An arginine at the end of a helix marks one edge of this site on the antitoxin VbhA domain-containing protein, a surface that mixes basic side chains with tyrosines, leucines and methionines. The binder was an antibody Fv, with VH and VL each numbered sequentially. Every structure, gain, loss and null effect described here was computed, not measured.

Target: MYANHEYKSSGIFLDKDIDIVKTAYEAVVSGERDPALSRADVARYVLKMYDRGVVNPSKLQQLAALYFRTKLRVG

Starting Fv: VH: QVQLQQPGAELVKPGASVKLSCKASGYTFTIYDMNWVKQRPGQGLEWIGNILPVPGSTNYNERFKSKATLTVDTSSSTAYMQLSSLTSDDSAVYYCARESVSTGGLDYWGQGTLVTVSA VL: EIVMTQAAPSVPVTPGESVSISCRSSKSLVDFFGVNQLYWFLQRPGQSPQLLIYRASNRYSGVPDRFSGSGSGTAFTLRISRVEAEDVGVYYCLQSNLEPLTFGAGTKLELK

Predicted complex (target, then binder):
Amino acid sequence: MYANHEYKSSGIFLDKDIDIVKTAYEAVVSGERDPALSRADVARYVLKMYDRGVVNPSKLQQLAALYFRTKLRVG
Amino acid sequence: QVQLQQPGAELVKPGASVKLSCKASGYTFTIYDMNWVKQRPGQGLEWIGNILPVPGSTNYNERFKSKATLTVDTSSSTAYMQLSSLTSDDSAVYYCARESVSTGGLDYWGQGTLVTVSA
Amino acid sequence: EIVMTQAAPSVPVTPGESVSISCRSSKSLVDFFGVNQLYWFLQRPGQSPQLLIYRASNRYSGVPDRFSGSGSGTAFTLRISRVEAEDVGVYYCLQSNLEPLTFGAGTKLELK
């Protein structure tokens, strides 16, 4: 799956990139949630941060959780 | 309460540079894009570019790529825009504005800095 | 780059009237998630722009319900019912679907 949209002039995501983005997305939406939390907004934010250089999986998850005020699930 | 504080005015000479500041408070500075917008007197709005404070990633409108440089100081929660080689065309109000992913909009704006380039 | 067109540069109004302001884009503003990336701002005289409508049709927090947005794809409308004196100013549309972000030229709402 590739997220090469008009925000990224050259972007094709590799499978590794997709896995990192999906994992961060799922961590935020599966956590303790605000009833108003939009799954689409979470996806946009995670993709945006990754595209902007936040590529470390743990940091991406932590920043996204901070932005949406979501407690990450404890496995 | 989110606030973006900008100095009200800058008077500068042609050919010089100026560095405009935008001090943020009331939110986590590092995780929101900061945008810069130009408005010439009596004219509309032009997007200059944005910066994501961490990791410092920038995007520029091509029209401003050789004119503007966006930076941040995360320790002081301040965004900066340097305008170089000033001409009268650079005389304008310059706004900083925060982008929120939850609205997708520029939801908080500074009051703007009026830059006047005068010989 | 996406060109945003606000065909009316000004609209004179009397308080209590309802008005509509148009904005058209040169390309679709529908993003990957099916959402229109179109925004409306009001700039009152001497003030910074303020967000009114996000994603074509959602009112921003604190915006009165007499403001509503509609449209999709390339054609959008801001409707102001029962205009009040404090609604005077310049209304801008903004697209954020494709960089560079681009504004319309603005539509000035002014009292007769």

The first candidate, VH I31→D/D33→N/P55→T, reduced predicted binding relative to the starting Fv. Neither could be placed reliably on the target, so no contacts were available to explain the difference. The starting Fv remained the current lead.

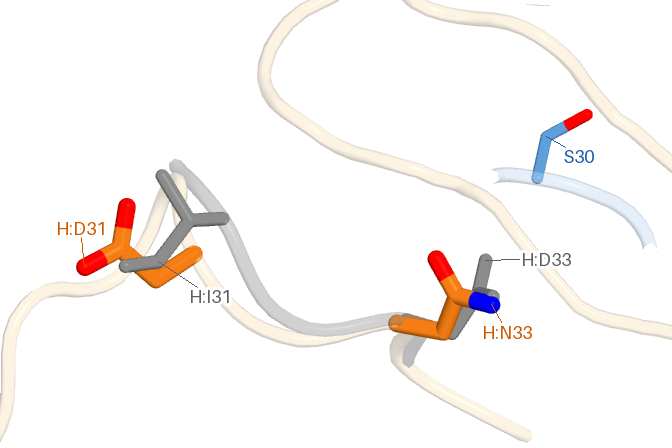
VH I31→D/D33→N near target S30, with the old binder overlaid on the new pose; old side chains are gray, new ones orange and target residues blue. These views use one predicted model apiece and draw its polar contacts as dashes; only those that persist from model to model count as bonds in the text.

VH I31→L/Y32→H/E99→D improved predicted binding and became the current lead. A defined pose emerged. In CDR-H1, VH L31 lay against target L63, L66 and Y67, with its backbone hydrogen-bonded to target Y45, and VH H32 also rested on Y67. In CDR-H3, VH D99 formed a salt bridge with target K48. Leucine on a hydrophobic patch and an acid beside a lysine were both plausible matches, though their contributions could not be separated.

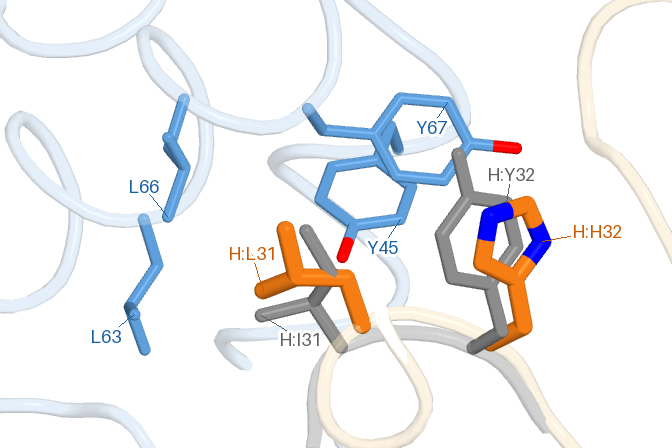
VH I31→L/Y32→H with target Y45, L63, L66 and Y67.

For VH L52→Y/N59→E with VL F33→W, the predicted effect was strongly negative, and the pose became uncertain. In the current lead, VH L52 packed against target M49 and R52, VH N59 grazed R52, and VL F33 covered target A43 and R44. Larger rings at two occupied positions may have crowded the interface.

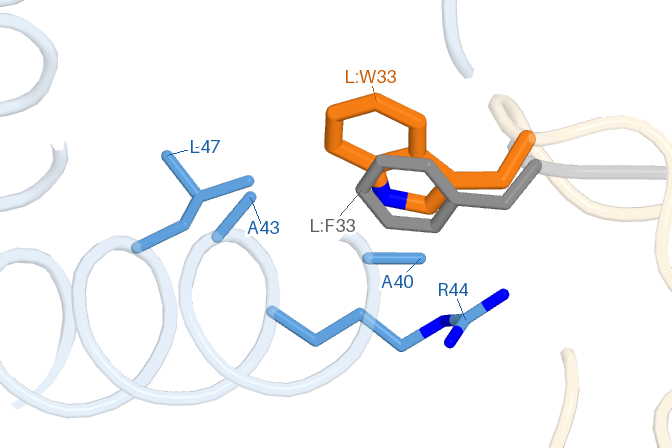
VL F33→W with target A40, A43, R44 and L47.

VH I51→F/S102→D with VL E99→D was predicted to be highly deleterious. No dependable pose remained. VH I51 had only brushed target R52, VH S102 had lightly touched target D41 and Y67, and VL E99 had no lasting contact. An aspartate near D41 could have been repelled, or phenylalanine could have disturbed the base of CDR-H2.

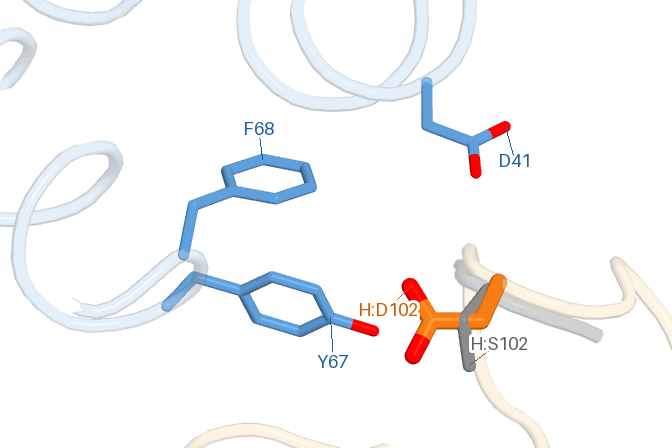
VH S102→D with target D41, Y67 and F68.

The single mutation VH P55→S was predicted to be beneficial and was carried forward. In CDR-H2, proline had packed against target R52, G53 and V54, where the helix gives way to a loop. Serine instead hydrogen-bonded to the backbone of R52. Helix ends often expose unpaired carbonyls, which probably suited a small donor better than a proline ring.

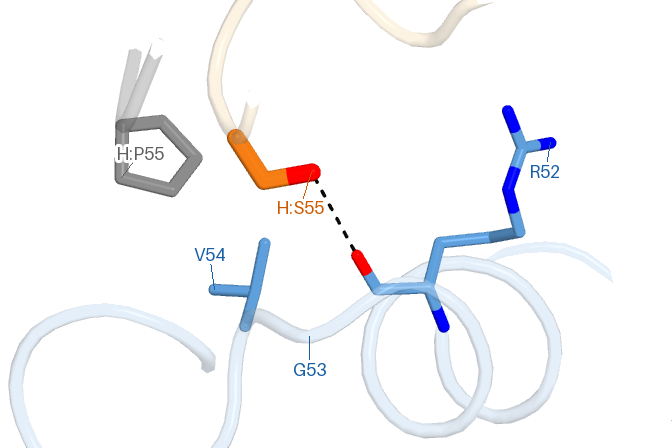
VH P55→S with target R52, G53 and V54.

Predicted binding fell sharply with VH V54→T and VL D31→E/Y60→R. The contacts did little to explain this. Threonine packed on target L63 as valine had, glutamate preserved the salt bridge from VL position 31 to target R44, and VL position 60 made no steady contact in either form. A hydroxyl beside leucine was one possible cost.

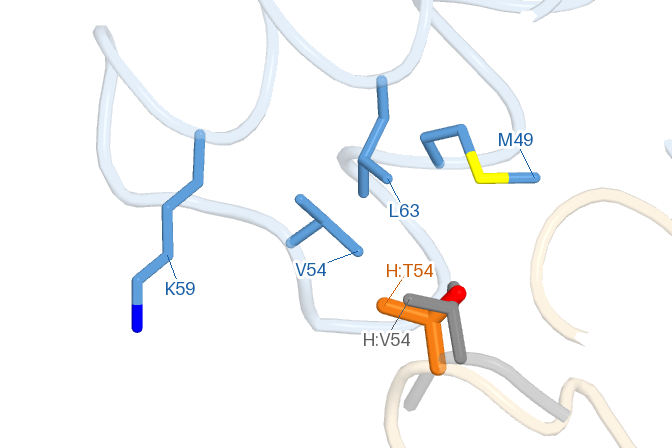
VH V54→T with target M49, V54, K59 and L63.

VH S57→R/V101→I with VL L98→Q had a negative predicted effect. VH R57 kept the packing and backbone hydrogen bond to target R52 and reached the backbone of target D51, but it gave up serine's side-chain bond to R52 and brought like charges together. VH I101 traded packing on target D41 for R44 while retaining Y45, Y67 and F68. VH D33 gained packing on target K48, and VL position 98 remained uninvolved. The change beside R52 may have outweighed the added contacts.

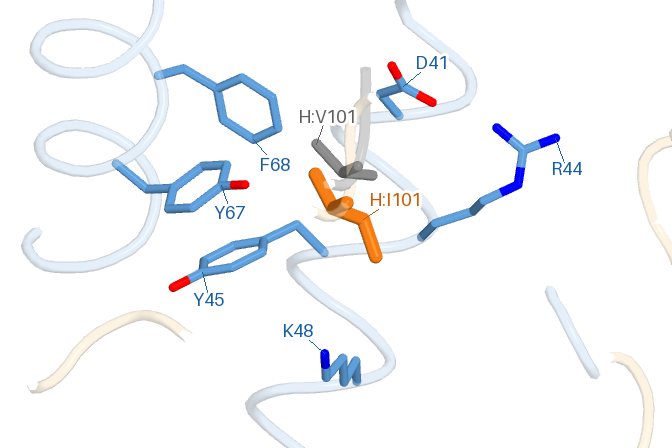
VH V101→I with target D41, R44, Y45, K48, Y67 and F68.

With VH I51→L/V54→R/D99→N, predicted binding was greatly reduced, and the Fv had no well-defined placement. Asparagine removed the charge that had paired with target K48, while arginine replaced a valine that had packed on target L63. Either seemed a likelier cause than the conservative change at VH position 51, on the fringe of target R52.

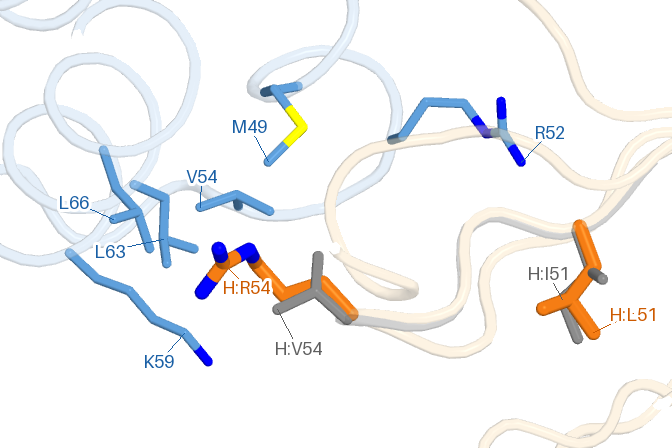
VH V54→R/I51→L overlaid on the earlier design's pose, with target M49, R52, V54, K59, L63 and L66.

VH H32→I/I51→E/S57→D was predicted to be deleterious. VH D57 replaced serine's side-chain hydrogen bond to target R52 with a salt bridge, VH I32 still packed on target Y67, and VH E51 stayed marginal to R52. However, the pose shifted and the bridge from VH D99 to target K48 broke, so the new ion pair may have come at the expense of a more useful one.

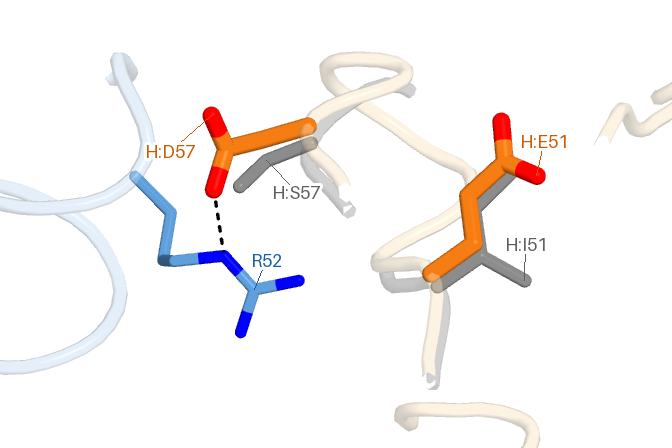
VH S57→D/I51→E with target R52.

VH L52→F/S102→P with VL L98→Q left predicted binding essentially unchanged, and the current lead was kept. Phenylalanine covered target M49 and R52 much as leucine had, proline packed on target Y67 and K71, and VL Q98 made no lasting contact. As the pose moved, VH V101 lost target F68 and VH R98 approached the like-charged K71, perhaps cancelling any gain.

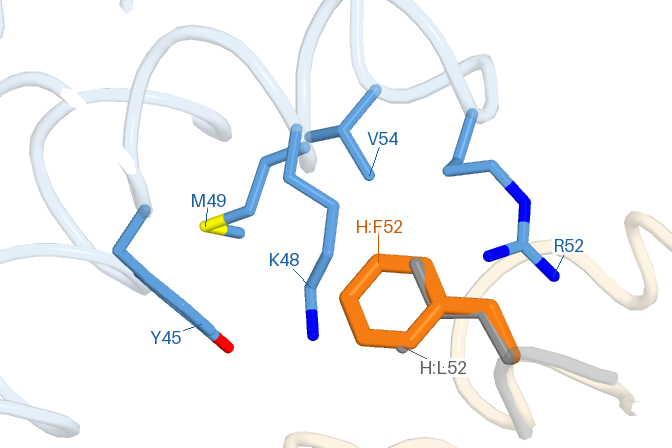
VH L52→F with target Y45, K48, M49, R52 and V54.

Predicted binding was reduced by VH L31→I with VL N97→L/L98→Q. Isoleucine kept the backbone bond to target Y45 and the packing on target L63, L66 and Y67, and neither CDR-L3 position engaged the target steadily before or after. The contacts therefore left the loss unexplained.

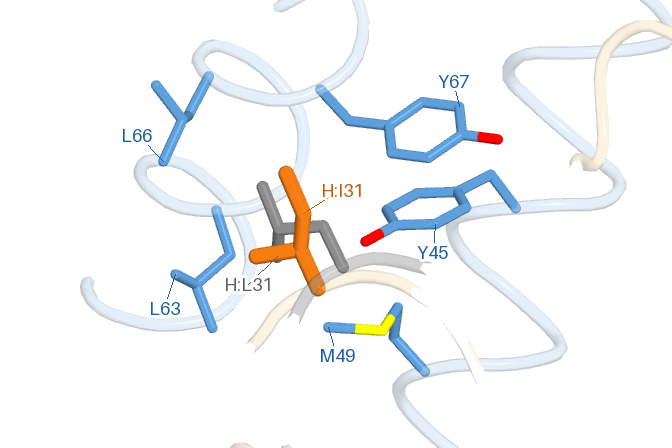
VH L31→I with target Y45, M49, L63, L66 and Y67.

VH H32→Y/I51→F/L52→M had a large negative predicted effect and yielded no reliable pose. It altered the residues resting on target Y67 and on target M49 and R52. Both candidates carrying VH F51 had now lost the pose, hinting that a ring fitted poorly there, although that mutation was not tested alone.

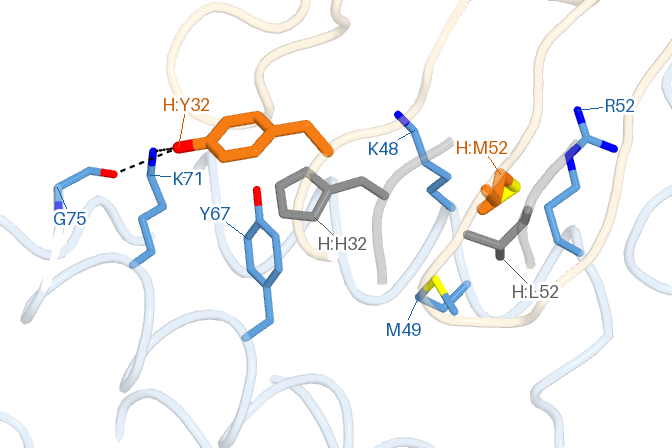
VH L52→M/H32→Y with target K48, M49, R52, Y67, K71 and G75.

On its own, VH L52→V greatly reduced predicted binding. The pose could no longer be assigned with confidence. Valine is shorter than leucine and branches nearer the backbone, so it probably could not reach across target M49 and the aliphatic stem of R52. Phenylalanine had preserved that packing, whereas the tyrosine and methionine candidates, each with other mutations, had lost the pose, suggesting that length alone was not enough.

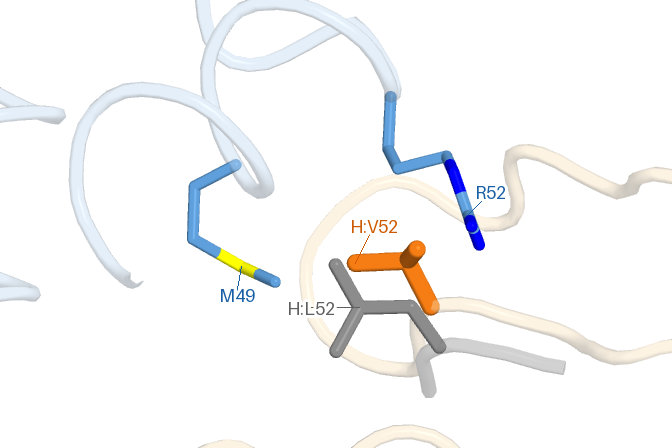
VH L52→V with target M49 and R52.

VH N50→D with VL D31→G/Y60→L was predicted to be strongly deleterious. VH D50 turned a hydrogen bond with target R52 into a salt bridge, but glycine erased the bridge from VL D31 to target R44. VL position 60 stayed out of contact. New packing of VL F32 and F33 on target L47, and of VL R55 on R44, apparently did not compensate. Leaving R44 without that acid, next to another arginine, was a plausible cause.

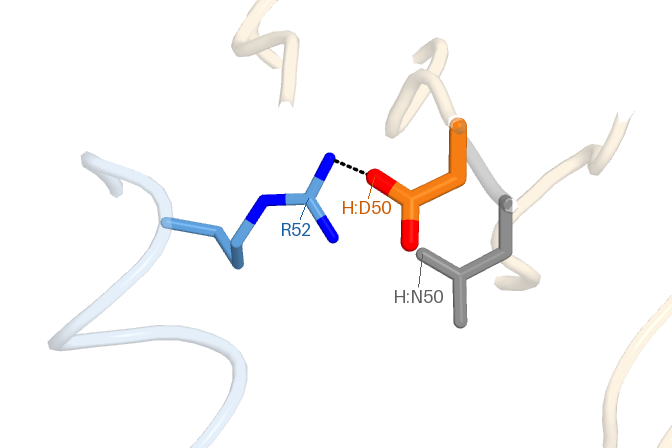
VH N50→D with target R52.

VH S102→P with VL R55→Y/L101→F improved predicted binding, and this candidate became the current lead. In CDR-L2, VL R55 had bridged to target D41 but sat close to the positive R44; tyrosine gave up the bridge and hydrogen-bonded to R44. VH P102 packed on D41, which serine had only grazed. The pose shifted, and VH V101 lost its packing on target Y45. The target's N-terminal M1 was now enclosed by VL F101, where leucine had made no steady contact, and by VH L106 and D99, the latter also bonding to its backbone. Relieved repulsion and burial of methionine could both have helped, but no single mutation could be credited.

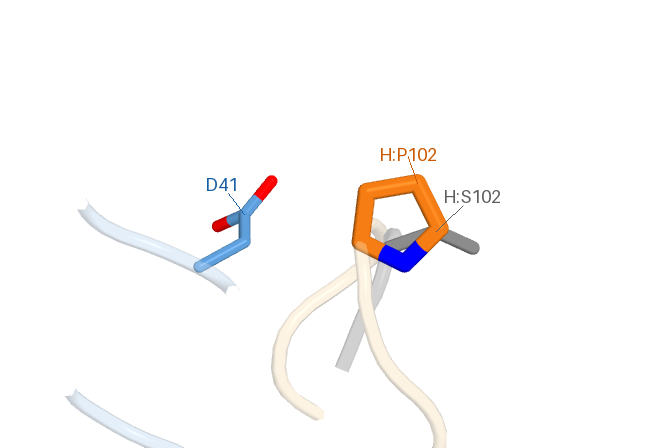
VH S102→P with target D41.

For VH V54→A with VL F32→I/N97→L, the predicted effect was markedly negative. VL N97 had by now come to pack on target N4 and Y7, with a backbone-to-backbone hydrogen bond to N4, and leucine kept none of this. VL S28 also lost its bond to target Y7, VL D31 its packing on N4, and VL Y39 its packing on M1. VH position 54 and VL position 32 touched the target only lightly before and after, so release of the N-terminal segment seemed the likeliest explanation.

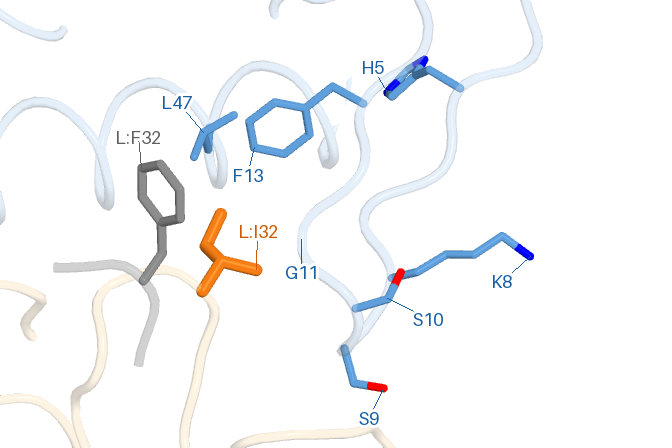
VL F32→I with target H5, K8, S9, S10, G11, F13 and L47.

The best design overall carried VH I31→L/Y32→H/P55→S/E99→D/S102→P and VL R55→Y/L101→F. Its predicted binding was greatly improved over the starting Fv, with moderate confidence in the modelled interface.

Final Fv: VH: QVQLQQPGAELVKPGASVKLSCKASGYTFTLHDMNWVKQRPGQGLEWIGNILPVSGSTNYNERFKSKATLTVDTSSSTAYMQLSSLTSDDSAVYYCARDSVPTGGLDYWGQGTLVTVSA VL: EIVMTQAAPSVPVTPGESVSISCRSSKSLVDFFGVNQLYWFLQRPGQSPQLLIYYASNRYSGVPDRFSGSGSGTAFTLRISRVEAEDVGVYYCLQSNLEPFTFGAGTKLELK

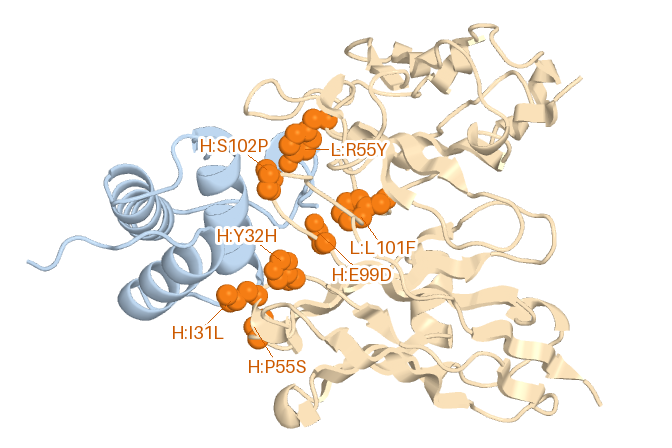
The final complex, with the target pale blue, the binder pale orange and side chains that differ from the start as orange spheres.

The predictions favored acids facing the target's basic helix: VH D33 for K48 and R52, VH D99 for K48, and VL D31 for R44. Around target R52 they favored small hydrogen-bonding serines at VH positions 55 and 57, with leucine at VH position 52 spanning it and M49. Hydrophobic and ring side chains covered the rest, with VH L31 and H32 on the patch around target Y67, VH P102 on target D41, and VL F33 on target A40, A43, R44 and L47, beside a neutral hydrogen-bonding VL Y55. Target M1 sat in a largely hydrophobic pocket that included VL F101, while VL N97 held target N4 and Y7.

The clearest things to avoid were valine at VH position 52 and proline in place of serine at VH position 55, each tested alone. Combined mutations also argued, less directly, against removing the acids paired with target R44 and K48, placing arginines beside the target's own, adding salt bridges to R52 while sacrificing existing ones, and loosening the hold on the target's N-terminus.